# Shaping a minibinder against an ArsR family regulator

The target was a bacterial transcriptional regulator of the ArsR family. The binding site combined a helical surface with neighbouring strands and loops, and the binder was a 70-residue miniprotein with three helices.

Target sequence: MALKSIERVDTVERATLLAGFHALGDPIRLGAIEHLRQGELCVCDLCELLGVSQSKLSFHLKVLREAGLIEVRQDGRWNYYRLNSMGFERLEQYLASLAGWVTGGDRACCS

Starting binder: NKEKKKIFKKLMKKFKKRVKKAKKNGGSQGDLELIMEGFHDIFEDVFDEEELEKLFEKMDKIENIEWYNN

Predicted complex (target, then binder):
């Protein structure tokens, strides 16, 4: 495994992680994610649930989609949004790896 | 400042024109969302948070008049 190959992959993964955490750092976007846990919703449903205008919500949905945290599918006249579990799994794995190094540093001691 | 005001007016005229055209052509809610997405890229590069709120307010007014009430 060459160092240059590792550095190239690490750079791409870092940019993806930064985009994901940036996307989560907003109360409107967190609210949208929480409602999408119940299933697919169109922008009109989310506007009503969150109490925000469509143009403002569309901006936030774009940020979430480009970060890979939600997906859109077009069904006739409507766009439906849903969570992208792989995007959240990527963030979870990163956080878990950091927590494991901090809290599990004595695991060798117990074995 | 005065240049940003010119950009603001120009963007809102273009947005209004695109919304009106899409409505006339039988566009869907999904088409309206794509139109909005096209303008958001420009917003991020030019306007701060306070200015973005004013943009969203103006877009909402145009949307209500040209898409939902037209």

The target's helical surface ran from polar Q54 and S55, past aromatic F59, to charged K62, R65 and E66. Beside it lay the target's loop residue R77 and strand residues W78, N79 and Y81.

All structures and outcomes here were predicted computationally, and none was tested by experiment. Each variant was built from and compared with the incumbent, the best design so far. Substitutions always refer to the binder.

## The loop and the central helical face

The first variant combined Q29M and E33S. In the binder's loop, Q29 had hydrogen-bonded to target Q54 and the R77 backbone and touched W78. In helix 2, E33 had rested against target V43 and hydrogen-bonded to N79 and Y81. Predicted affinity was lower, and the binder could not be placed reliably. Serine may have been too short to keep the glutamate's bonds, although either substitution could have been responsible.

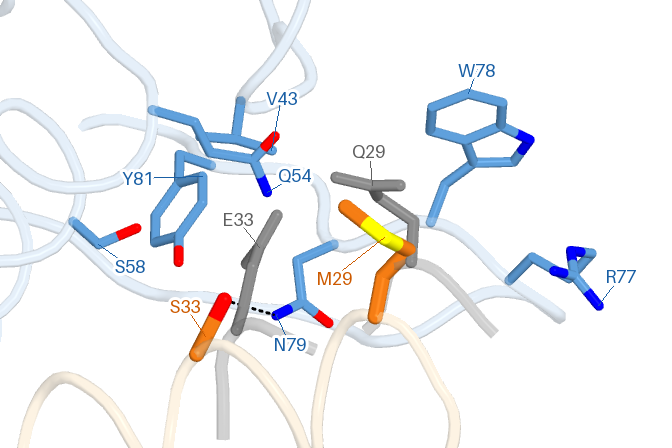
E33S and Q29M near target V43, Q54, R77, W78, N79 and Y81, with old side chains gray, new ones orange and target residues blue. Dashes in these pictures mark polar contacts in a single prediction; the description keeps to bonds found in a majority of the models.

Next came S28D, at a loop residue touching target R77, and H40F, at a helix 2 residue lying against target S58, F59 and K62. Predicted affinity was essentially unchanged, so the incumbent stayed. Both new residues kept those partners, although two nearby hydrogen bonds disappeared. One flat ring could apparently stand in for another.

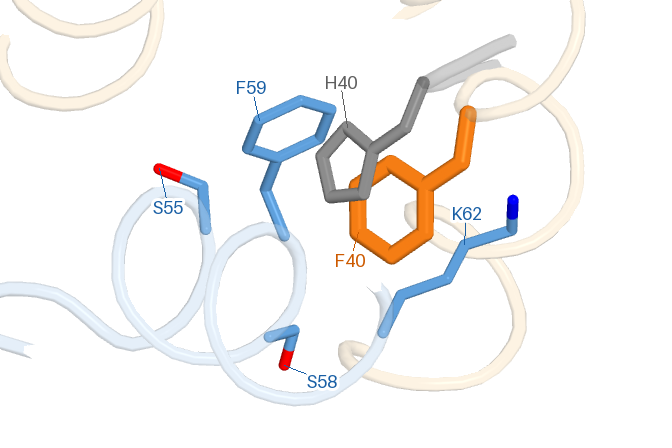
H40F beside target S55, S58, F59 and K62.

S28Y changed the same neighbour of target R77, while E44D shortened a helix 2 glutamate that touched target F59. The modelled interface was about as good as before, and neither was kept. Y28 still met target R77. D44 formed a salt bridge with target K62 but approached negatively charged E66, so attraction and repulsion may have cancelled.

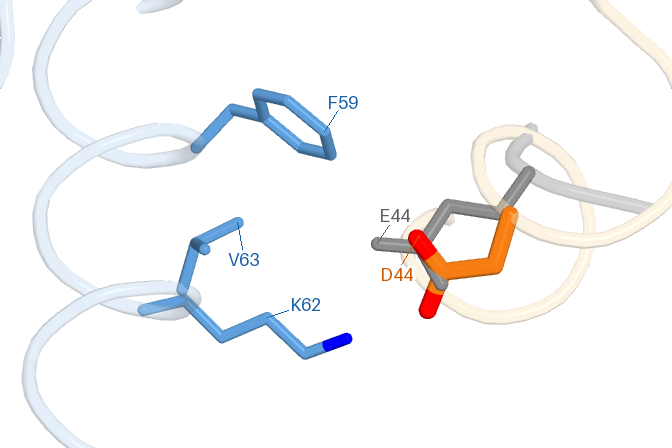
E44D beside target F59, K62 and V63.

H40V removed the ring facing target S58, F59 and K62, and E53Y replaced a helix 3 salt-bridge partner of target K56. This was a poorer predicted binder, with no dependable binding geometry. Valine's shorter reach, the missing charge, or both may have mattered.

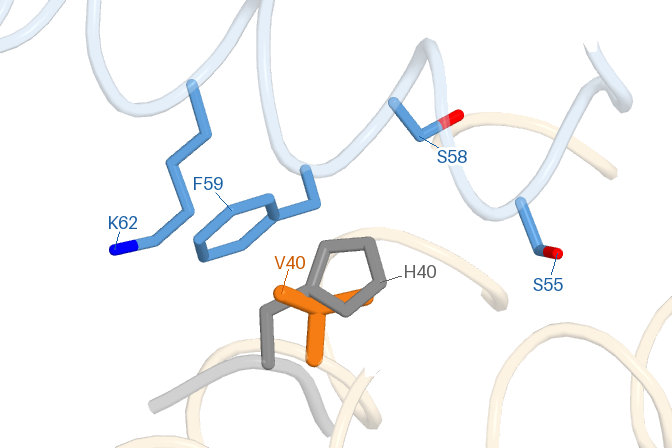
H40V with target S55, S58, F59 and K62.

D31N altered a helix 2 residue with no steady target contact, while F56V replaced a helix 3 ring lying against target K56 and F59. The result was a predicted loss, and the binder's position became uncertain. Reduced hydrophobic coverage was a plausible cause, though F56V was not tested alone.

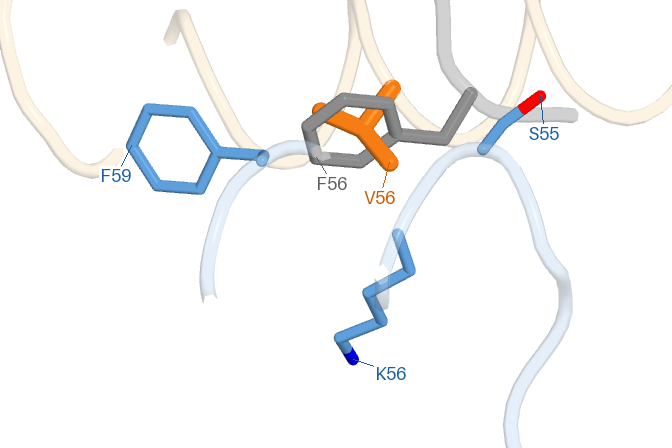
F56V with target S55, K56 and F59.

Q29P replaced the glutamine that contacted target Q54, R77 and W78, and F43I changed a helix 2 residue with no consistent partner. The modelled interface improved greatly, and this variant became the incumbent. P29 lay against target W78, and I43 reached target F59. Elsewhere, binder F15 met target S55, binder L32 met target Q54, and the salt bridge to target K62 passed from binder D41 to E37. Binder G30 lost its backbone bond to target R77. Proline may have stiffened the loop while isoleucine fitted the aromatic patch, but their contributions could not be separated.

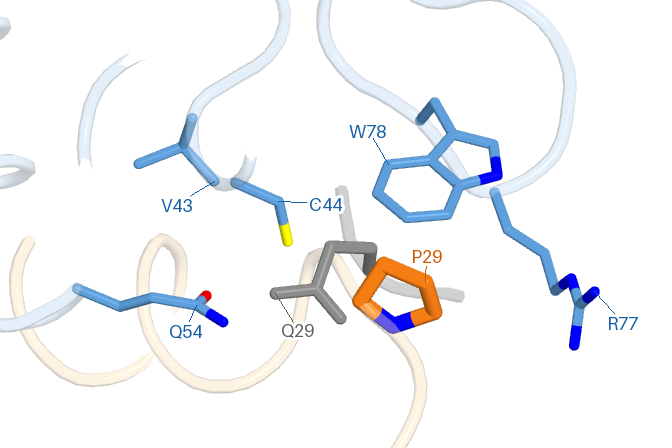
Q29P among target V43, C44, Q54, R77 and W78.

## The loop and the polar contacts

S28P placed another proline beside binder P29, where serine had only grazed target R77. Predicted affinity fell sharply. P28 made fuller contact with that arginine, but binder F15 left target S55 and binder E37 left target K62. Since aspartate and tyrosine had seemed tolerable here, consecutive prolines may have constrained the backbone enough to shift the helices.

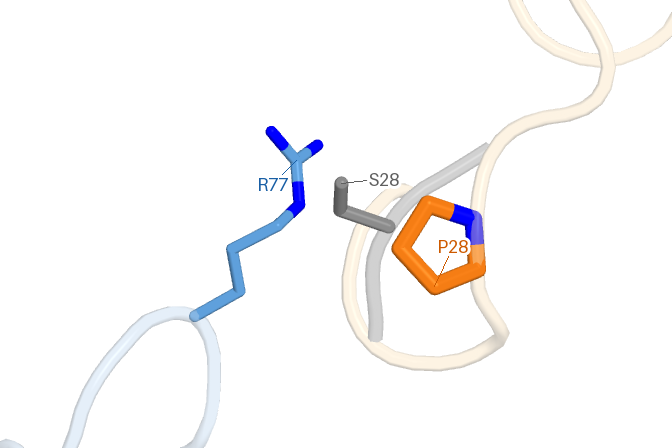
S28P next to target R77.

E33M removed the carboxylate bonded to target N79 and Y81, and E63D shortened a helix 3 side chain bonded to target Q54 and S55. A large predicted loss followed, with no trustworthy placement of the binder. Methionine cannot reproduce glutamate's hydrogen bonds and aspartate has less reach, so both sites may have suffered.

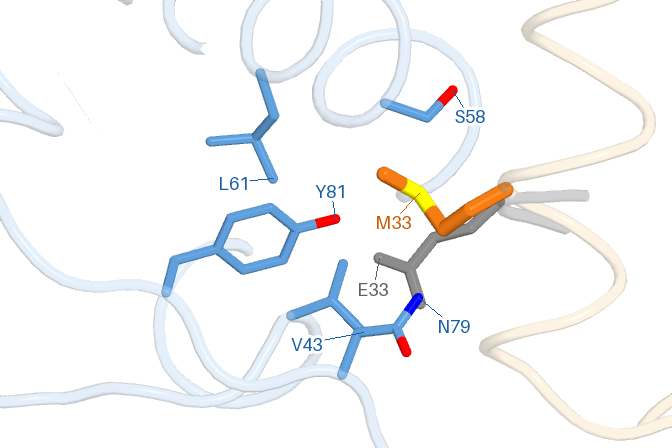
E33M among target V43, S58, L61, N79 and Y81.

G30A added a methyl group at the start of helix 2, where glycine had lightly brushed target R77. The variant was probably a poorer predicted binder. A30 made a backbone hydrogen bond with target R77 and touched W78, but binder F15 lost target S55 and binder E37 lost its salt bridge to target K62. A closer fit here may have cost contacts farther away.

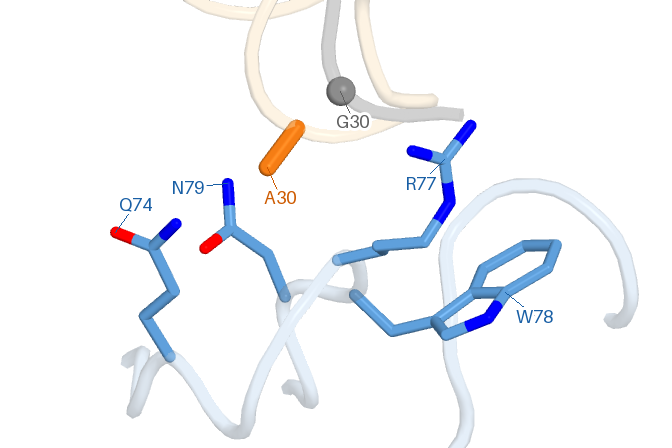
G30A near target Q74, R77, W78 and N79.

## The rim and core of the interface

K5D reversed a charge in helix 1 that had no steady target contact, and L52Q replaced a helix 3 leucine touching target F59. Predicted affinity was higher, and both substitutions entered the incumbent. D5 remained without a partner, Q52 only skimmed target F59, and binder H40 gained contact with target V63. These small changes did not clearly explain the gain.

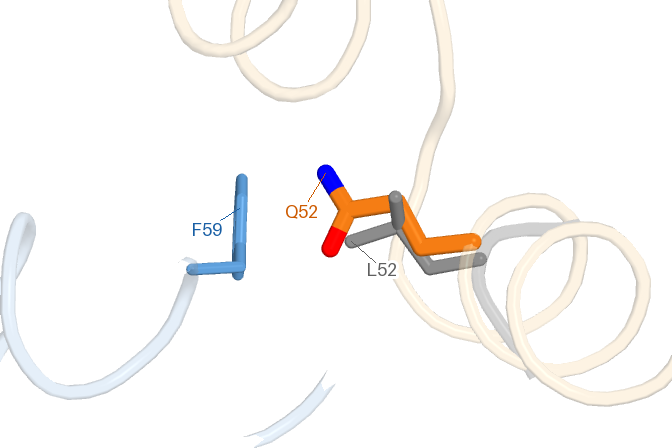
L52Q next to target F59.

G30A, at the glycine bordering target R77, was then paired with E53D, which shortened the salt-bridge partner of target K56. The modelled interface deteriorated. D53 kept the bridge and A30 contacted target Q74, R77 and W78, but binder F15 and L32 lost target S55 and Q54, respectively. The pattern resembled G30A alone, though E53D could have contributed.

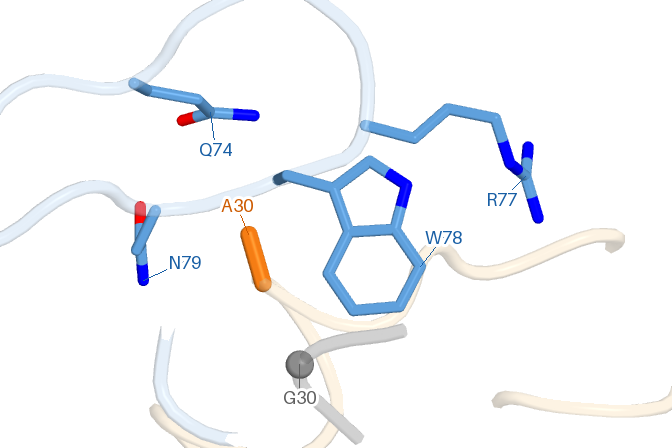
G30A with target Q74, R77, W78 and N79.

E49T removed a negative charge near target D26, while F56E put one in place of the ring against target K56 and F59. This was a far poorer predicted binder, and no reliable complex emerged. Any relief of repulsion was probably outweighed by placing a charge against an aromatic surface. That reading agreed with F56V, although both variants carried a second substitution.

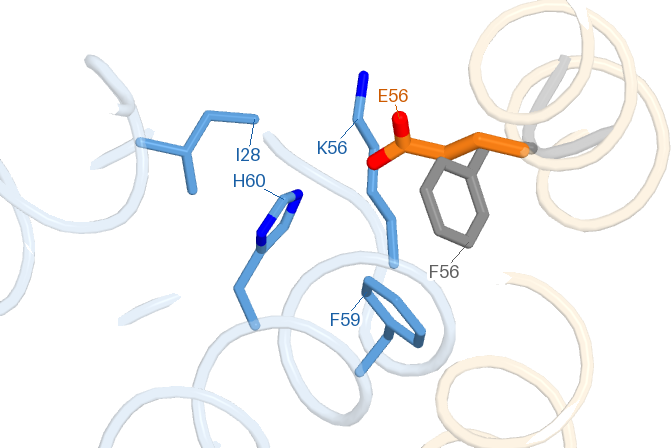
F56E, laid onto the earlier design's pose, with target I28, K56, F59 and H60.

E33L replaced the glutamate that touched target V43, S58 and N79 and bonded to Y81, and I43L reshaped a contact with target F59. The pair was expected to reduce affinity severely, and the binding mode was unresolved. I43L could not be cleared of blame, but every variant lacking E33 had fared badly, suggesting that this site needed a long hydrogen-bond acceptor.

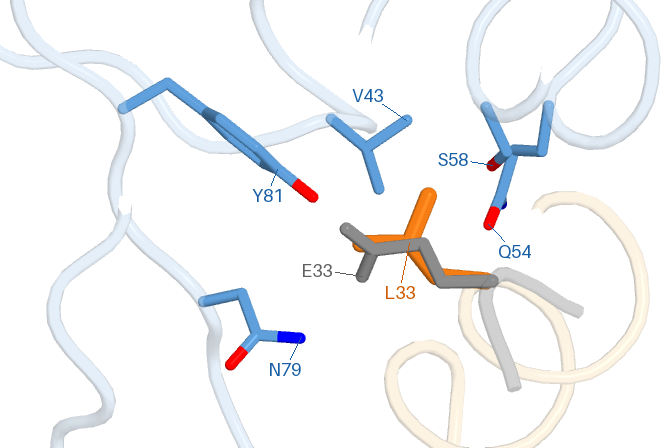
E33L, laid onto the earlier design's pose, with target V43, Q54, S58, N79 and Y81.

E3I, at a helix 1 position without a steady partner, accompanied G30A at the edge of target R77. Predicted affinity was lower. Binder G26, G27 and A30 all hydrogen-bonded through their backbones to target R77, yet binder F15 again lost target S55. That loss recurred in every alanine variant, suggesting that glycine let the whole binder seat better.

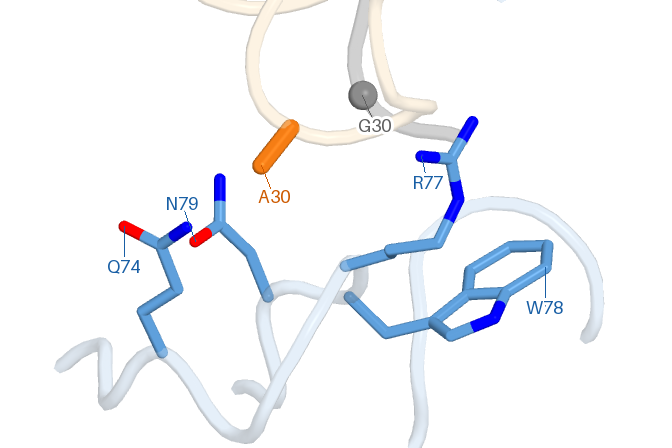
G30A beside target Q74, R77, W78 and N79.

## Around target Q54 and S55, and along helix 2

L32I moved the branch point of a helix 2 side chain resting on target Q54. It brought a predicted gain and was carried forward. I32 touched both Q54 and S55 of the target, while binder M59 and D60 settled against target S55 and S53, respectively. Closer packing here seemed to outweigh the losses, which included the salt bridge from binder E37 to target K62.

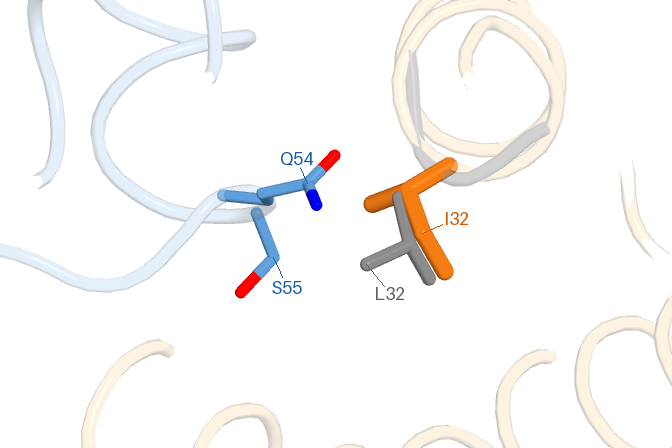
L32I beside target Q54 and S55.

S28A trimmed the serine that grazed target R77, and E63I replaced the glutamate bonded to the backbone and side chain of target S55. The modelled interface worsened. A28 rested against target R77, but I63 made only glancing contact with target Q54 and S55. Isoleucine's side chain cannot hydrogen-bond, making it the likelier cause, although neither substitution was isolated.

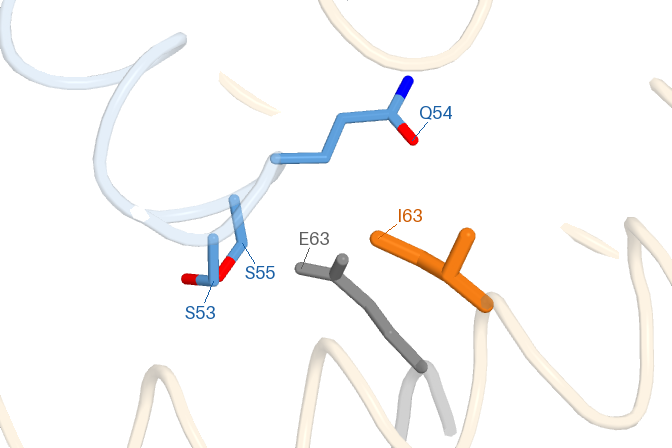
E63I near target S53, Q54 and S55.

D45E lengthened an acidic helix 2 residue with no steady target contact. Predicted affinity stayed about level, and the incumbent was retained. Binder E33 lost some packing against target N79, while E45 found no partner, which probably explained the lack of effect.

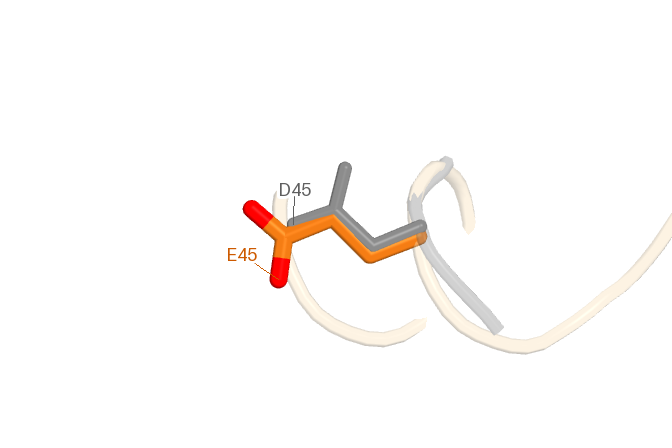
D45E, with no target residue close enough to be drawn.

## The interface as a whole

The best design was the L32I variant, which also carried K5D, Q29P, F43I and L52Q. It was a far better predicted binder than the starting design, with a confidently modelled interface.

Final binder: NKEKDKIFKKLMKKFKKRVKKAKKNGGSPGDIELIMEGFHDIIEDVFDEEEQEKLFEKMDKIENIEWYNN

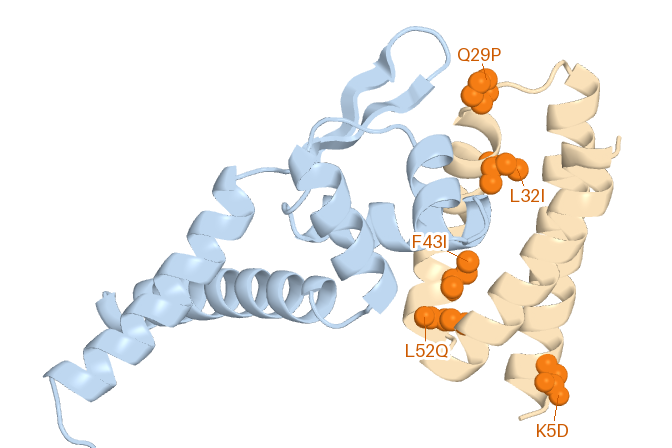
The whole final complex, with the target pale blue, the binder pale orange and side chains that differ from the start as orange spheres.

The predictions favored covering target F59 with rings and hydrophobic side chains: binder F56, I43 and a flat ring at position 40. Around target Q54 and S55, they favored isoleucine at binder position 32, the only gain traced to a single substitution, alongside packing from binder F15, M36 and M59.

They also favored long acidic side chains at the polar sites, with binder E33 bonding to target N79 and Y81 and binder E63 to target S55. Binder E37 and E53 supplied salt bridges to target R65 and K56. Near target R77 and W78, the preferred binder arrangement was P29 followed by G30.

The changes to avoid, by these predictions, were another proline at binder position 28, alanine at 30, valine at 40, a small or charged residue at 56, and shorter or nonpolar replacements at 33 and 63. Most of these lessons rested on paired substitutions and so remained tentative. Extra contacts with target R77 were no guarantee of higher predicted affinity, since they often came with losses elsewhere.